Fitting an antibody to a PqqD family protein

A binder at this site on a PqqD family protein from Pseudorhodoplanes sp. faced a mixed chemical problem. Exposed nonpolar side chains lay among acidic groups and open backbone, so covering the surface also meant finding partners for polar atoms that would lose their water. Everything said here about structures and binding came from computation, not from measurement.

Target sequence: MSVTAVGTTGVGVTVDSVLVRDMTVAAAPIDSGVAVLDLRAGNYVALNAVAGEIWFMLSEPRRVNEIFDILAADYGVGRATLLRDVLPFLQTLVDKRLVRPLDRSEIR

Starting antibody Fv: VH: EVKLQESGPSLVKPSQTLSLTCSVTGDSITRGFWSWIRQFPGNRLEYMGFVTRTGITQYNPSLKSRISITRDTSKNQYYLDLNSVTTEDTAVYYCANLNRGYWGQGTTVTVSS VL: DIELTQSPATLSVTPGNSVSISCRASQSVALSGDMHILFWYQQKSHESPRLLIKYASERVSGIPSRFSGSGSGTDFTLSINSVETEDLAVYFCQQSLDFPYTFGGGTKLEIK

The predicted pose of the binder on its target:
């Protein structure tokens, strides 16, 4: 279990969060995944195959639980693994401003 | 050695659905973006779209809602359905994985009355 | 869509001479300053395309060293040093930076 954000930090990603990637962020498929430009660091981040699929899932708004359902069905992973590994990954993408949570006014 | 092989009809009537199968051997379709690409008479290539292992797709807007790409991981196959074809859809159809440089042999599909 | 314009449309060359094929993109295909999501393909008659160069300049394993790629941003070149008769083909550039991914119109290399 990696260090995770506590309830006292800024925007916390939860399983009920609706996320969408920033379509202005440059990204491209590469040999084994997806390369995404990290504008704040001025370099790219290589996403592995699973992370790259999540990146493309976020080409439209998606609830985190929906991402979990897709991954569980196709990779056979349990919810504990998704919470431990995927939720912090999504939080990292939000913290880097590569992905943003939609607020209630954007969700209908 | 990875091999991709297209199969399906070579002649389709206008307004019908073109359905093709890509069979993959020597690798599992669990990685990458499994694509359909077509080449019109005169050599112009058009990227149609892809499907991933989890069924995530992205389609060329030029094909709008006419295109569907699906997969069956247990058969190591993925599929193209192109609805409401016209003679403008006559082309050689390739299955491909561009990231890995894999292409099938191509299958010629003619749309004609 | 990122349009890729190749020039010339046709090249005629005597074997042993060198040629260059240009690909111009309507907007940058650079993911970063050193990483260009641009590829070169060779297609011989009645064959499927064969990947030669990835990321603008990286030759694929097994491709002869007479093939090389260069360029950045929007302007790219495929060079063939000492053309051989087996190099008779159509050559395409291709970008995967921005969806839909696109191909150039092709350059036909003919042998004199």
């Amino acid at each position: 279990m990696s260090v995770t954000a506590v309830g006292t930090t800024g925007v916390g990603v939860t399983v009920d969060s609706v996320l969408v990637r920033d379509m202005t962020v440059a990204a491209a498929p590469i040999d084994s995944g997806v390369a995404v430009l990290d504008l704040r660091a001025g370099n790219y981040v290589a996403l592995n195959a699973v992370a790259g699929e999540i990146w493309f899932m976020l080409s439209e708004p998606r609830r985190v639980n929906e991402i979990f359902d897709i991954l569980a069905a196709d990779y056979g992973v349990g919810r504990a693994t998704l919470l431990r590994d995927v939720l912090p990954f999504l939080q990292t993408l939000v913290d880097k401003r590569l992905v943003r949570p939609l607020d209630r006014s954007e969700i209908r | 050695e990875v091999k991709l092989q297209e199969s399906g009809p070579s002649l389709v009537k206008p307004s019908q659905t073109l359905s093709l199968t890509c069979s993959v051997t020597g690798d599992s379709i669990t990685r990458g973006f499994w694509s359909w690409i077509r080449q019109f008479p005169g050599n112009r290539l058009e990227y149609m779209g892809f499907v991933t292992r989890t069924g995530i797709t992205q389609y060329n807007p030029s094909l709008k809602s006419r295109i569907s790409i699906t997969r069956d991981t247990s058969k190591n196959q993925y599929y193209l359905d192109l609805n409401s074809v016209t003679t403008e859809d006559t082309a050689v159809y390739y299955c491909a994985n561009l990231n890995r440089g894999y292409w099938g042999q191509g299958t010629t599909v003619t749309v004609s009355s | 869509d990122i349009e890729l314009t190749q020039s010339p449309a046709t090249l005629s060359v005597t074997p042993g001479n060198s040629v260059s094929i240009s690909c111009r993109a309507s907007q940058s295909v650079a993911l970063s300053g050193d990483m260009h999501i641009l590829f070169w393909y060779q297609q011989k008659s009645h064959e499927s395309p064969r990947l030669l160069i990835k990321y603008a300049s990286e030759r694929v394993s097994g491709i002869p060293s007479r093939f090389s790629g260069s360029g950045s941003g929007t302007d790219f070149t495929l060079s063939i040093n000492s053309v051989e008769t087996e190099d008779l083909a159509v050559y395409f550039c291709q970008q995967s930076l921005d969806f839909p991914y696109t191909f150039g119109g092709g350059t036909k290399l003919e042998i004199k």

The prefixes H: and L: mark the heavy and light chains, unprefixed residues belong to the target, and numbering is sequential along each chain. At the start, CDR-H2 met the helical residues E53, F56, M57, D74 and Y75, while the light chain lay along A26 to D31 and reached Y44. Each step was compared with the parent sequence, the best design up to then.

Step 1 combined H:T52→R with L:H36→N and was predicted to strengthen binding. In CDR-H2, the threonine had hydrogen-bonded to E53; the arginine formed a salt bridge with it and also lay against F56. A long nonpolar stem with a charged tip plausibly suited these unlike neighbors. L:36 had no lasting target contact in either form. Elsewhere, L:Y101 gained a hydrogen bond to the A27 backbone, while H:R71 lost its salt bridge to D74. Both substitutions entered the parent sequence.

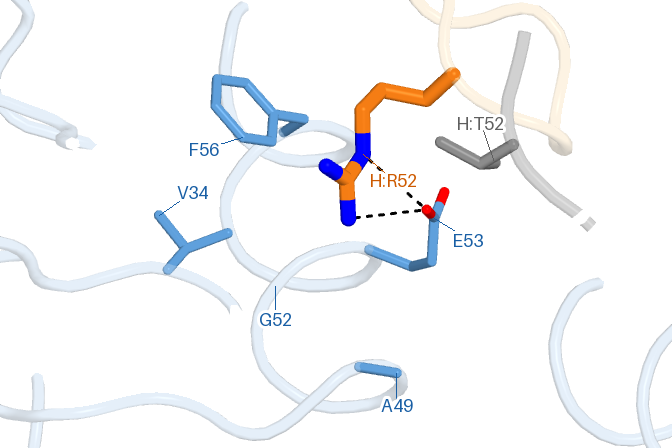
H:T52→R near E53 and F56, with the old side chain gray, the new one orange and target residues blue. Throughout, dashed lines are the polar contacts of just the one model drawn; the discussion ignores those that don't recur across predictions.

Step 2 made L:L31→W, L:M35→S, L:Y55→H and L:Y101→W, and predicted binding was far weaker. No reliable binding mode emerged. L:L31 had touched A35, L37 and Y44, and L:M35 had touched I30. L:Y55 had hydrogen-bonded to D31 and L:Y101 to the A27 backbone. Losing both tyrosine hydroxyls may have been costly, but the four effects could not be separated.

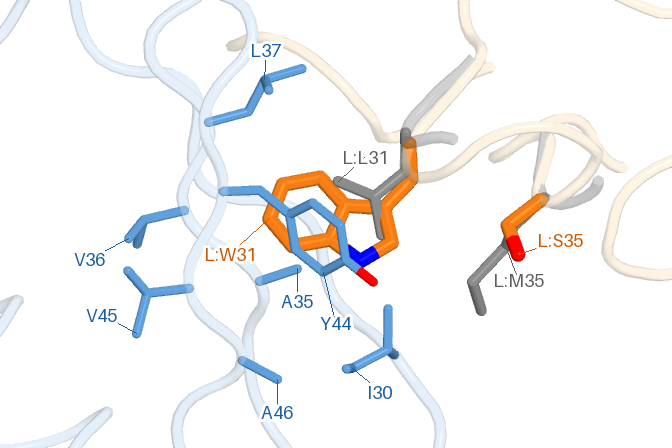
L:L31→W and L:M35→S near I30, A35, L37 and Y44, laid onto the parent's pose.

In step 3, H:Q58→Y and L:V60→L were computed to be unfavorable. The CDR-H2 glutamine had only grazed the target, whereas tyrosine hydrogen-bonded to R21 and rested on F56 and S59. L:60 stayed clear of the target. However, H:F33 left V34, H:N99 lost its bond to the I30 backbone, and L:K54 lost its salt bridge to D31. The local gain apparently came at the expense of these contacts.

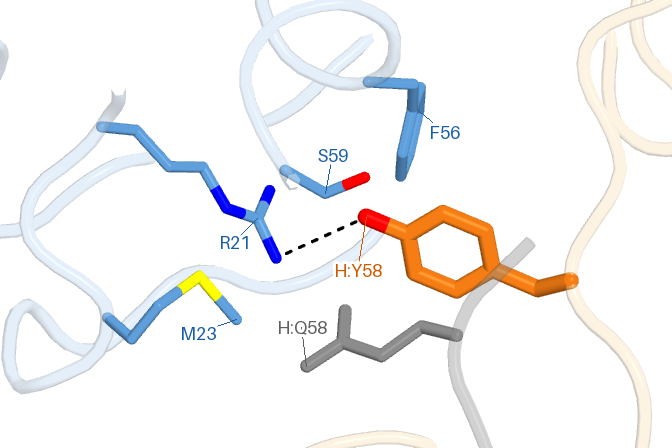
H:Q58→Y beside R21, F56 and S59.

Step 4 paired H:R53→N with H:I56→L, which was predicted to destabilize the complex severely. The arginine had lain against E53 and Y75, and the isoleucine against F56 and M57. The variant could not be placed with confidence. Asparagine gave up reach and charge near an acid, and leucine moved a branch point, so either could have spoiled the fit of CDR-H2.

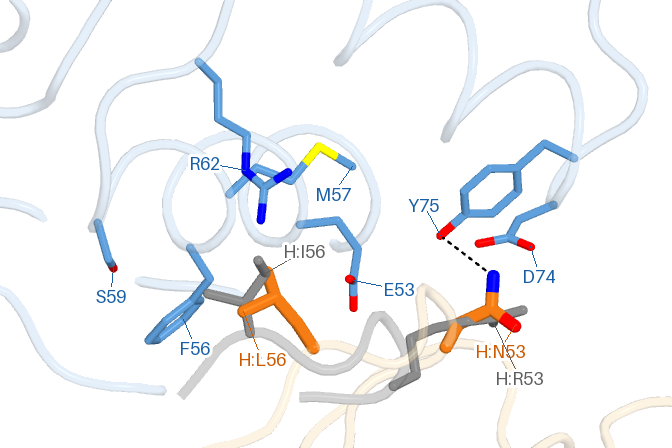
H:I56→L and H:R53→N near E53, F56, M57 and Y75.

With H:R52→L and H:I56→T in step 5, predicted binding was much weaker. Leucine still touched E53 and F56 but could not form the salt bridge, and the smaller, more polar threonine kept F56 but lost M57. H:T54 also lost a hydrogen bond to E53. Covering this acid while removing its polar partners was a likely penalty.

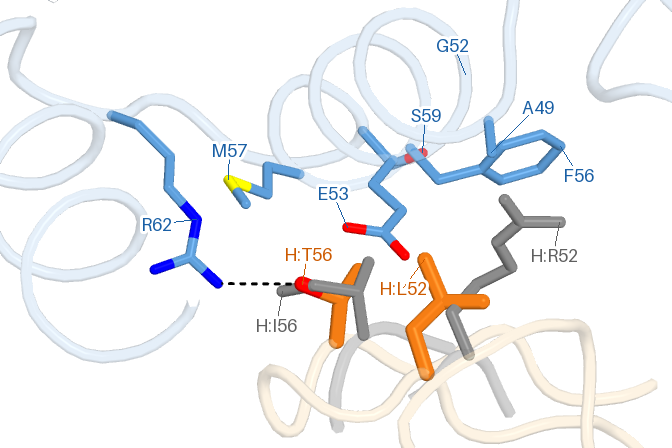
H:R52→L and H:I56→T against E53, F56 and M57.

Step 6 introduced H:R52→K and L:Y101→N, a combination computed to be strongly unfavorable. The binder shifted, and lysine paired with D74 instead of E53. In CDR-L3, the asparagine touched F56, whereas tyrosine had held A27 and P29. Keeping a positive charge at H:52 was not enough to preserve the arrangement, at least without that tyrosine.

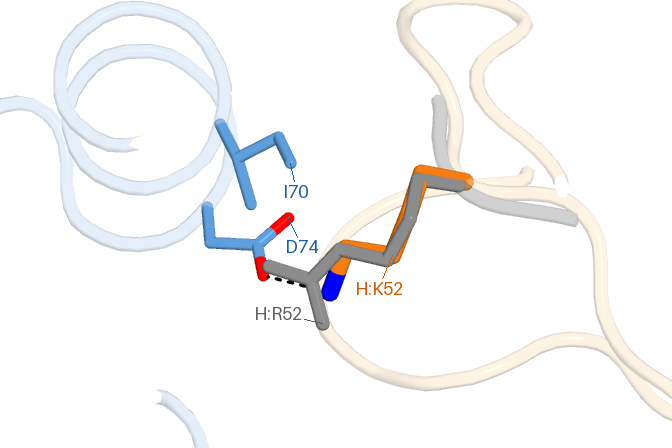
H:R52→K near I70 and D74, with the parent laid onto the new pose.

Step 7 brought together H:R31→N, H:Q58→I, L:G33→I and L:I37→G, and was predicted to stabilize the complex. In CDR-H1, where arginine had made no lasting contact, asparagine hydrogen-bonded to the S32 backbone and touched A49. H:I58 settled against F56, a nonpolar partner for a ring that glutamine had only brushed. In CDR-L1, L:I33 made no steady contact and L:G37 gave up the contact with A28. The heavy-chain gains offered the likeliest explanation, though neither was isolated. All four were carried forward.

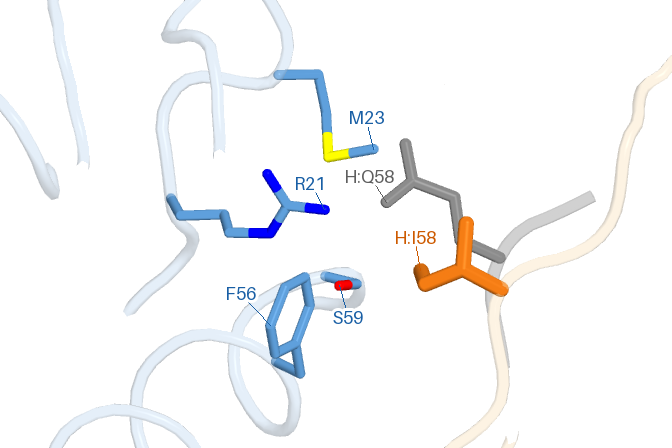
H:Q58→I near R21, M23 and F56.

In step 8, H:L98→M and L:K54→F were predicted to weaken binding greatly. No dependable pose remained. H:L98 in CDR-H3 had rested on P29, and the framework residue L:K54 had formed a salt bridge with D31. Phenylalanine could offer that carboxylate no charge partner, though the more flexible methionine may also have mattered.

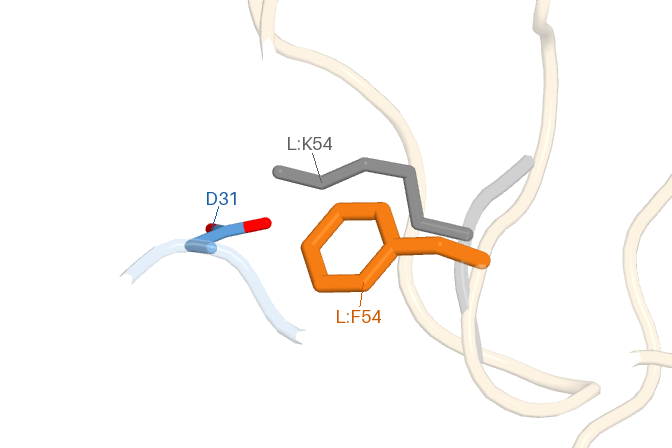
L:K54→F beside D31, laid onto the parent's pose.

Step 9 tested H:N31→R, H:I58→Y, L:G37→I and L:D98→N, and the set was computed to be highly unfavorable. The restored arginine only skimmed S32, the restored isoleucine regained A28, and L:N98 lost the aspartate's contact with A26. H:Y58 hydrogen-bonded to R21 and S59, but H:F33 left V34 and H:N99 lost its backbone bonds to I30 and G33. The echo of step 3 suggested that tyrosine here drew the binder away from the target loop.

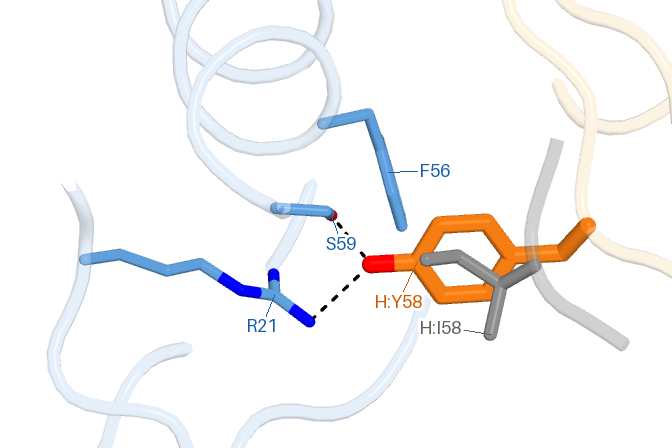
H:I58→Y among R21, F56 and S59.

For H:I56→V with H:N99→G in step 10, predicted binding was far weaker, and the model found no convincing placement. Valine shortened the side chain that had covered F56 and M57. Glycine removed the CDR-H3 amide at the position that had bonded to the I30 and G33 backbone, so both sides of the site probably suffered.

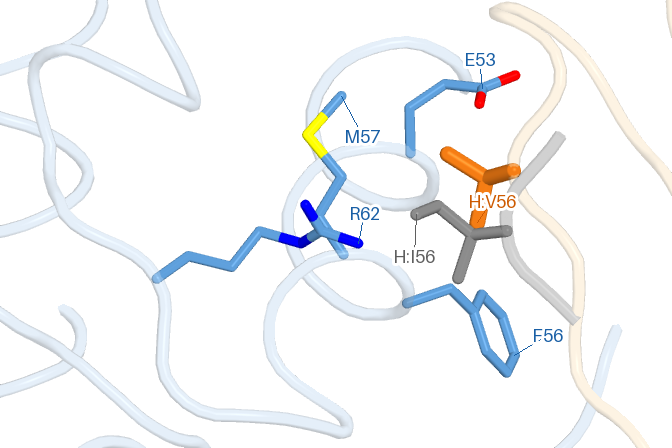
H:I56→V near F56 and M57.

Step 11 joined H:F50→K to H:I56→V and was predicted to destabilize the complex sharply. Both original CDR-H2 residues had pressed on F56, and the variant had no trustworthy pose. Replacing an aromatic ring with a charge presumably suited this nonpolar patch poorly.

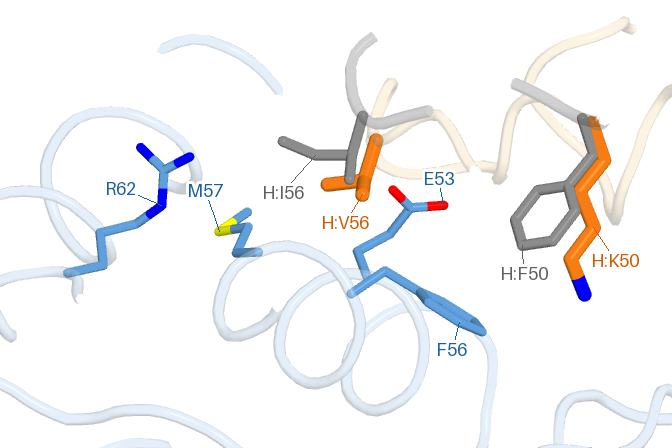
H:I56→V and H:F50→K around F56 and M57, laid onto the parent's pose.

H:F33→Y and H:R52→N, in step 12, were predicted to weaken binding markedly. The position of the binder became uncertain. H:F33 in CDR-H1 had sat among P29, V34 and F56, where an added hydroxyl might have lacked room or a partner. The short, neutral asparagine could not reproduce arginine's salt bridge to E53.

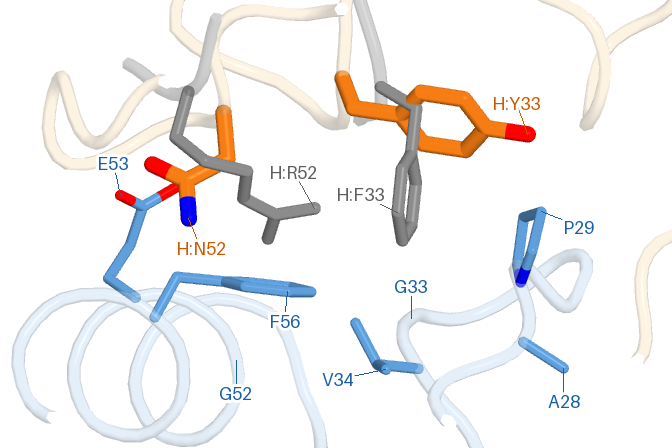
H:F33→Y and H:R52→N near P29, V34, E53 and F56, laid onto the parent's pose.

Step 13 combined H:I56→V with L:S96→K, and predicted binding fell steeply. No pose could be assigned reliably. The small CDR-L3 serine had touched P29, where a long charged chain may have been hard to accommodate. Valine at H:56 had now fared badly with three different partners, which cast suspicion on it without isolating it.

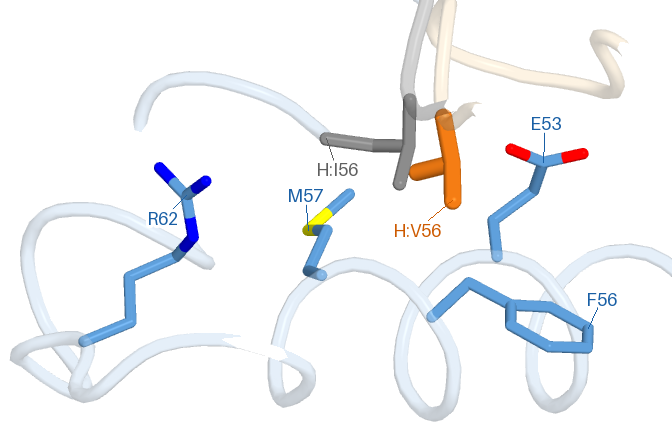
H:I56→V beside F56 and M57, laid onto the parent's pose.

In step 14, H:R52→T and H:I58→K were computed to be very unfavorable. The complex again lacked a well-defined geometry. Threonine removed the salt bridge to E53, and lysine put a charge where isoleucine had met F56. Since the starting design had docked with H:T52, that reversion alone seemed an incomplete explanation.

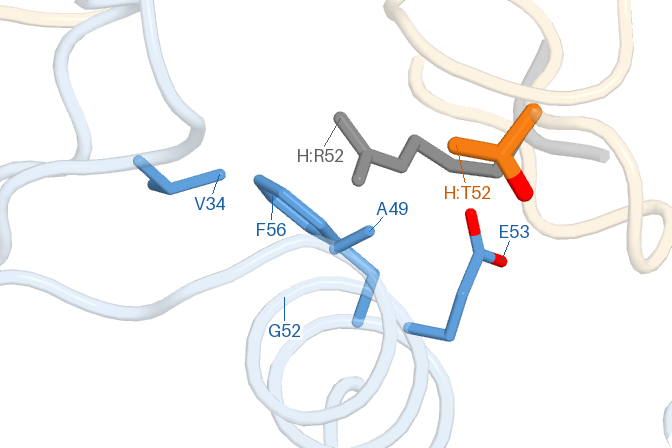
H:R52→T near E53 and F56, laid onto the parent's pose.

Step 15 made L:L31→W and L:V60→L, and predicted binding was stronger. In this parent, the CDR-L1 leucine had only brushed A28, A35, L37 and Y44; tryptophan packed against all of them and I30. Its broad ring plausibly covered this nonpolar surface more fully, while L:60 remained out of contact. H:F33 gained A28, although contacts with D74, P29 and A26 were lost elsewhere. The same tryptophan had appeared in step 2, so its value probably depended on the accompanying residues or was masked by them. Both substitutions joined the parent sequence.

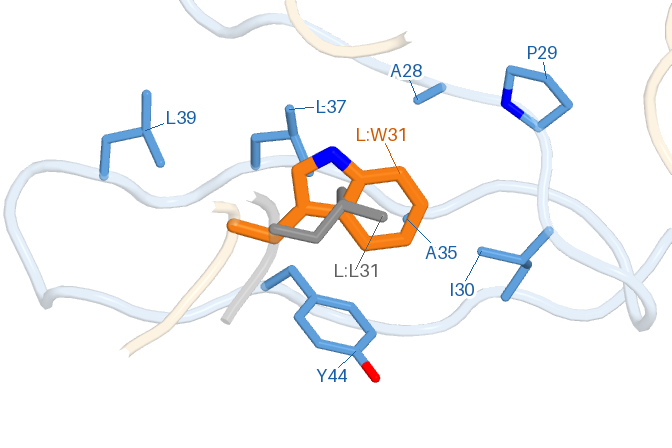
L:L31→W against A28, I30, A35, L37 and Y44.

Step 16 paired H:F33→Y with L:Y101→V and was predicted to destabilize the complex greatly. No credible pose was obtained. Both original rings had touched P29. Tyrosine again added polarity to the nonpolar surroundings of H:33, and valine lacked the ring and hydroxyl with which L:Y101 had reached P29 and the A27 backbone.

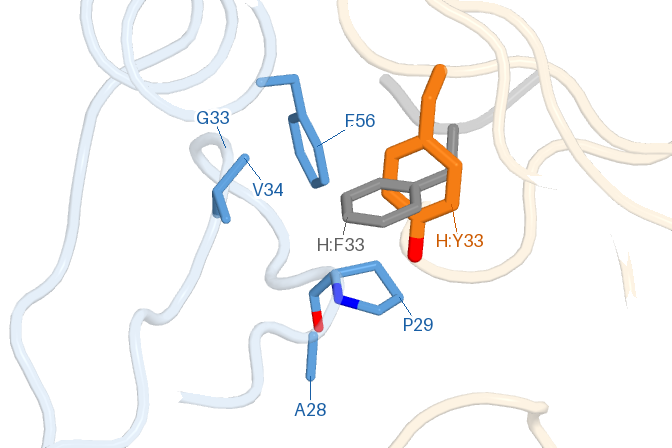
H:F33→Y among A28, P29, V34 and F56, laid onto the parent's pose.

With H:N99→M and L:Y101→I in step 17, predicted binding was much weaker and the placement unresolved. The original residues had hydrogen-bonded to the target backbone, H:N99 at I30 and G33 and L:Y101 at A27. Nonpolar replacements probably left these groups without partners.

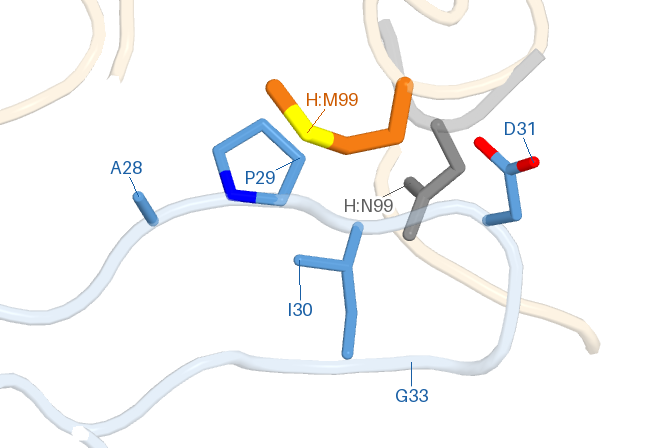
H:N99→M near I30 and G33, laid onto the parent's pose.

The best design was the product of step 15, carrying the substitutions of steps 1, 7 and 15. Its interface was modelled with confidence, and its predicted binding was far stronger than at the start.

Final antibody Fv: VH: EVKLQESGPSLVKPSQTLSLTCSVTGDSITNGFWSWIRQFPGNRLEYMGFVRRTGITIYNPSLKSRISITRDTSKNQYYLDLNSVTTEDTAVYYCANLNRGYWGQGTTVTVSS VL: DIELTQSPATLSVTPGNSVSISCRASQSVAWSIDMNGLFWYQQKSHESPRLLIKYASERLSGIPSRFSGSGSGTDFTLSINSVETEDLAVYFCQQSLDFPYTFGGGTKLEIK

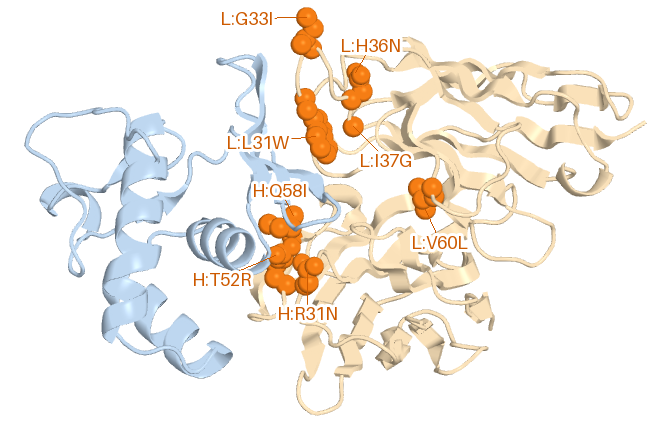
The final complex, with the target pale blue, the binder pale orange and side chains that differ from the start as orange spheres.

Because substitutions always came in groups, the preferences at single positions remained inferences. On the helical side, the predictions favored nonpolar cover for F56 from H:F33, H:F50, H:I56 and H:I58, with H:I56 also reaching M57. They favored arginine at H:52 and a hydroxyl at H:54 for E53, with H:R53 against Y75. Along the target's loop and strands, they favored a broad aromatic at L:31, backbone hydrogen bonds from H:N99 and L:Y101, and L:K54 and L:Y55 as partners for D31.

The predictions disfavored variants that put lysine beside F56 or P29, added tyrosine at H:33 or H:58, replaced H:R52 or H:I56 even with close relatives, or removed the polar partners of D31 and the exposed backbone. The designs they favored held the helix and the loop together, without trading one for the other.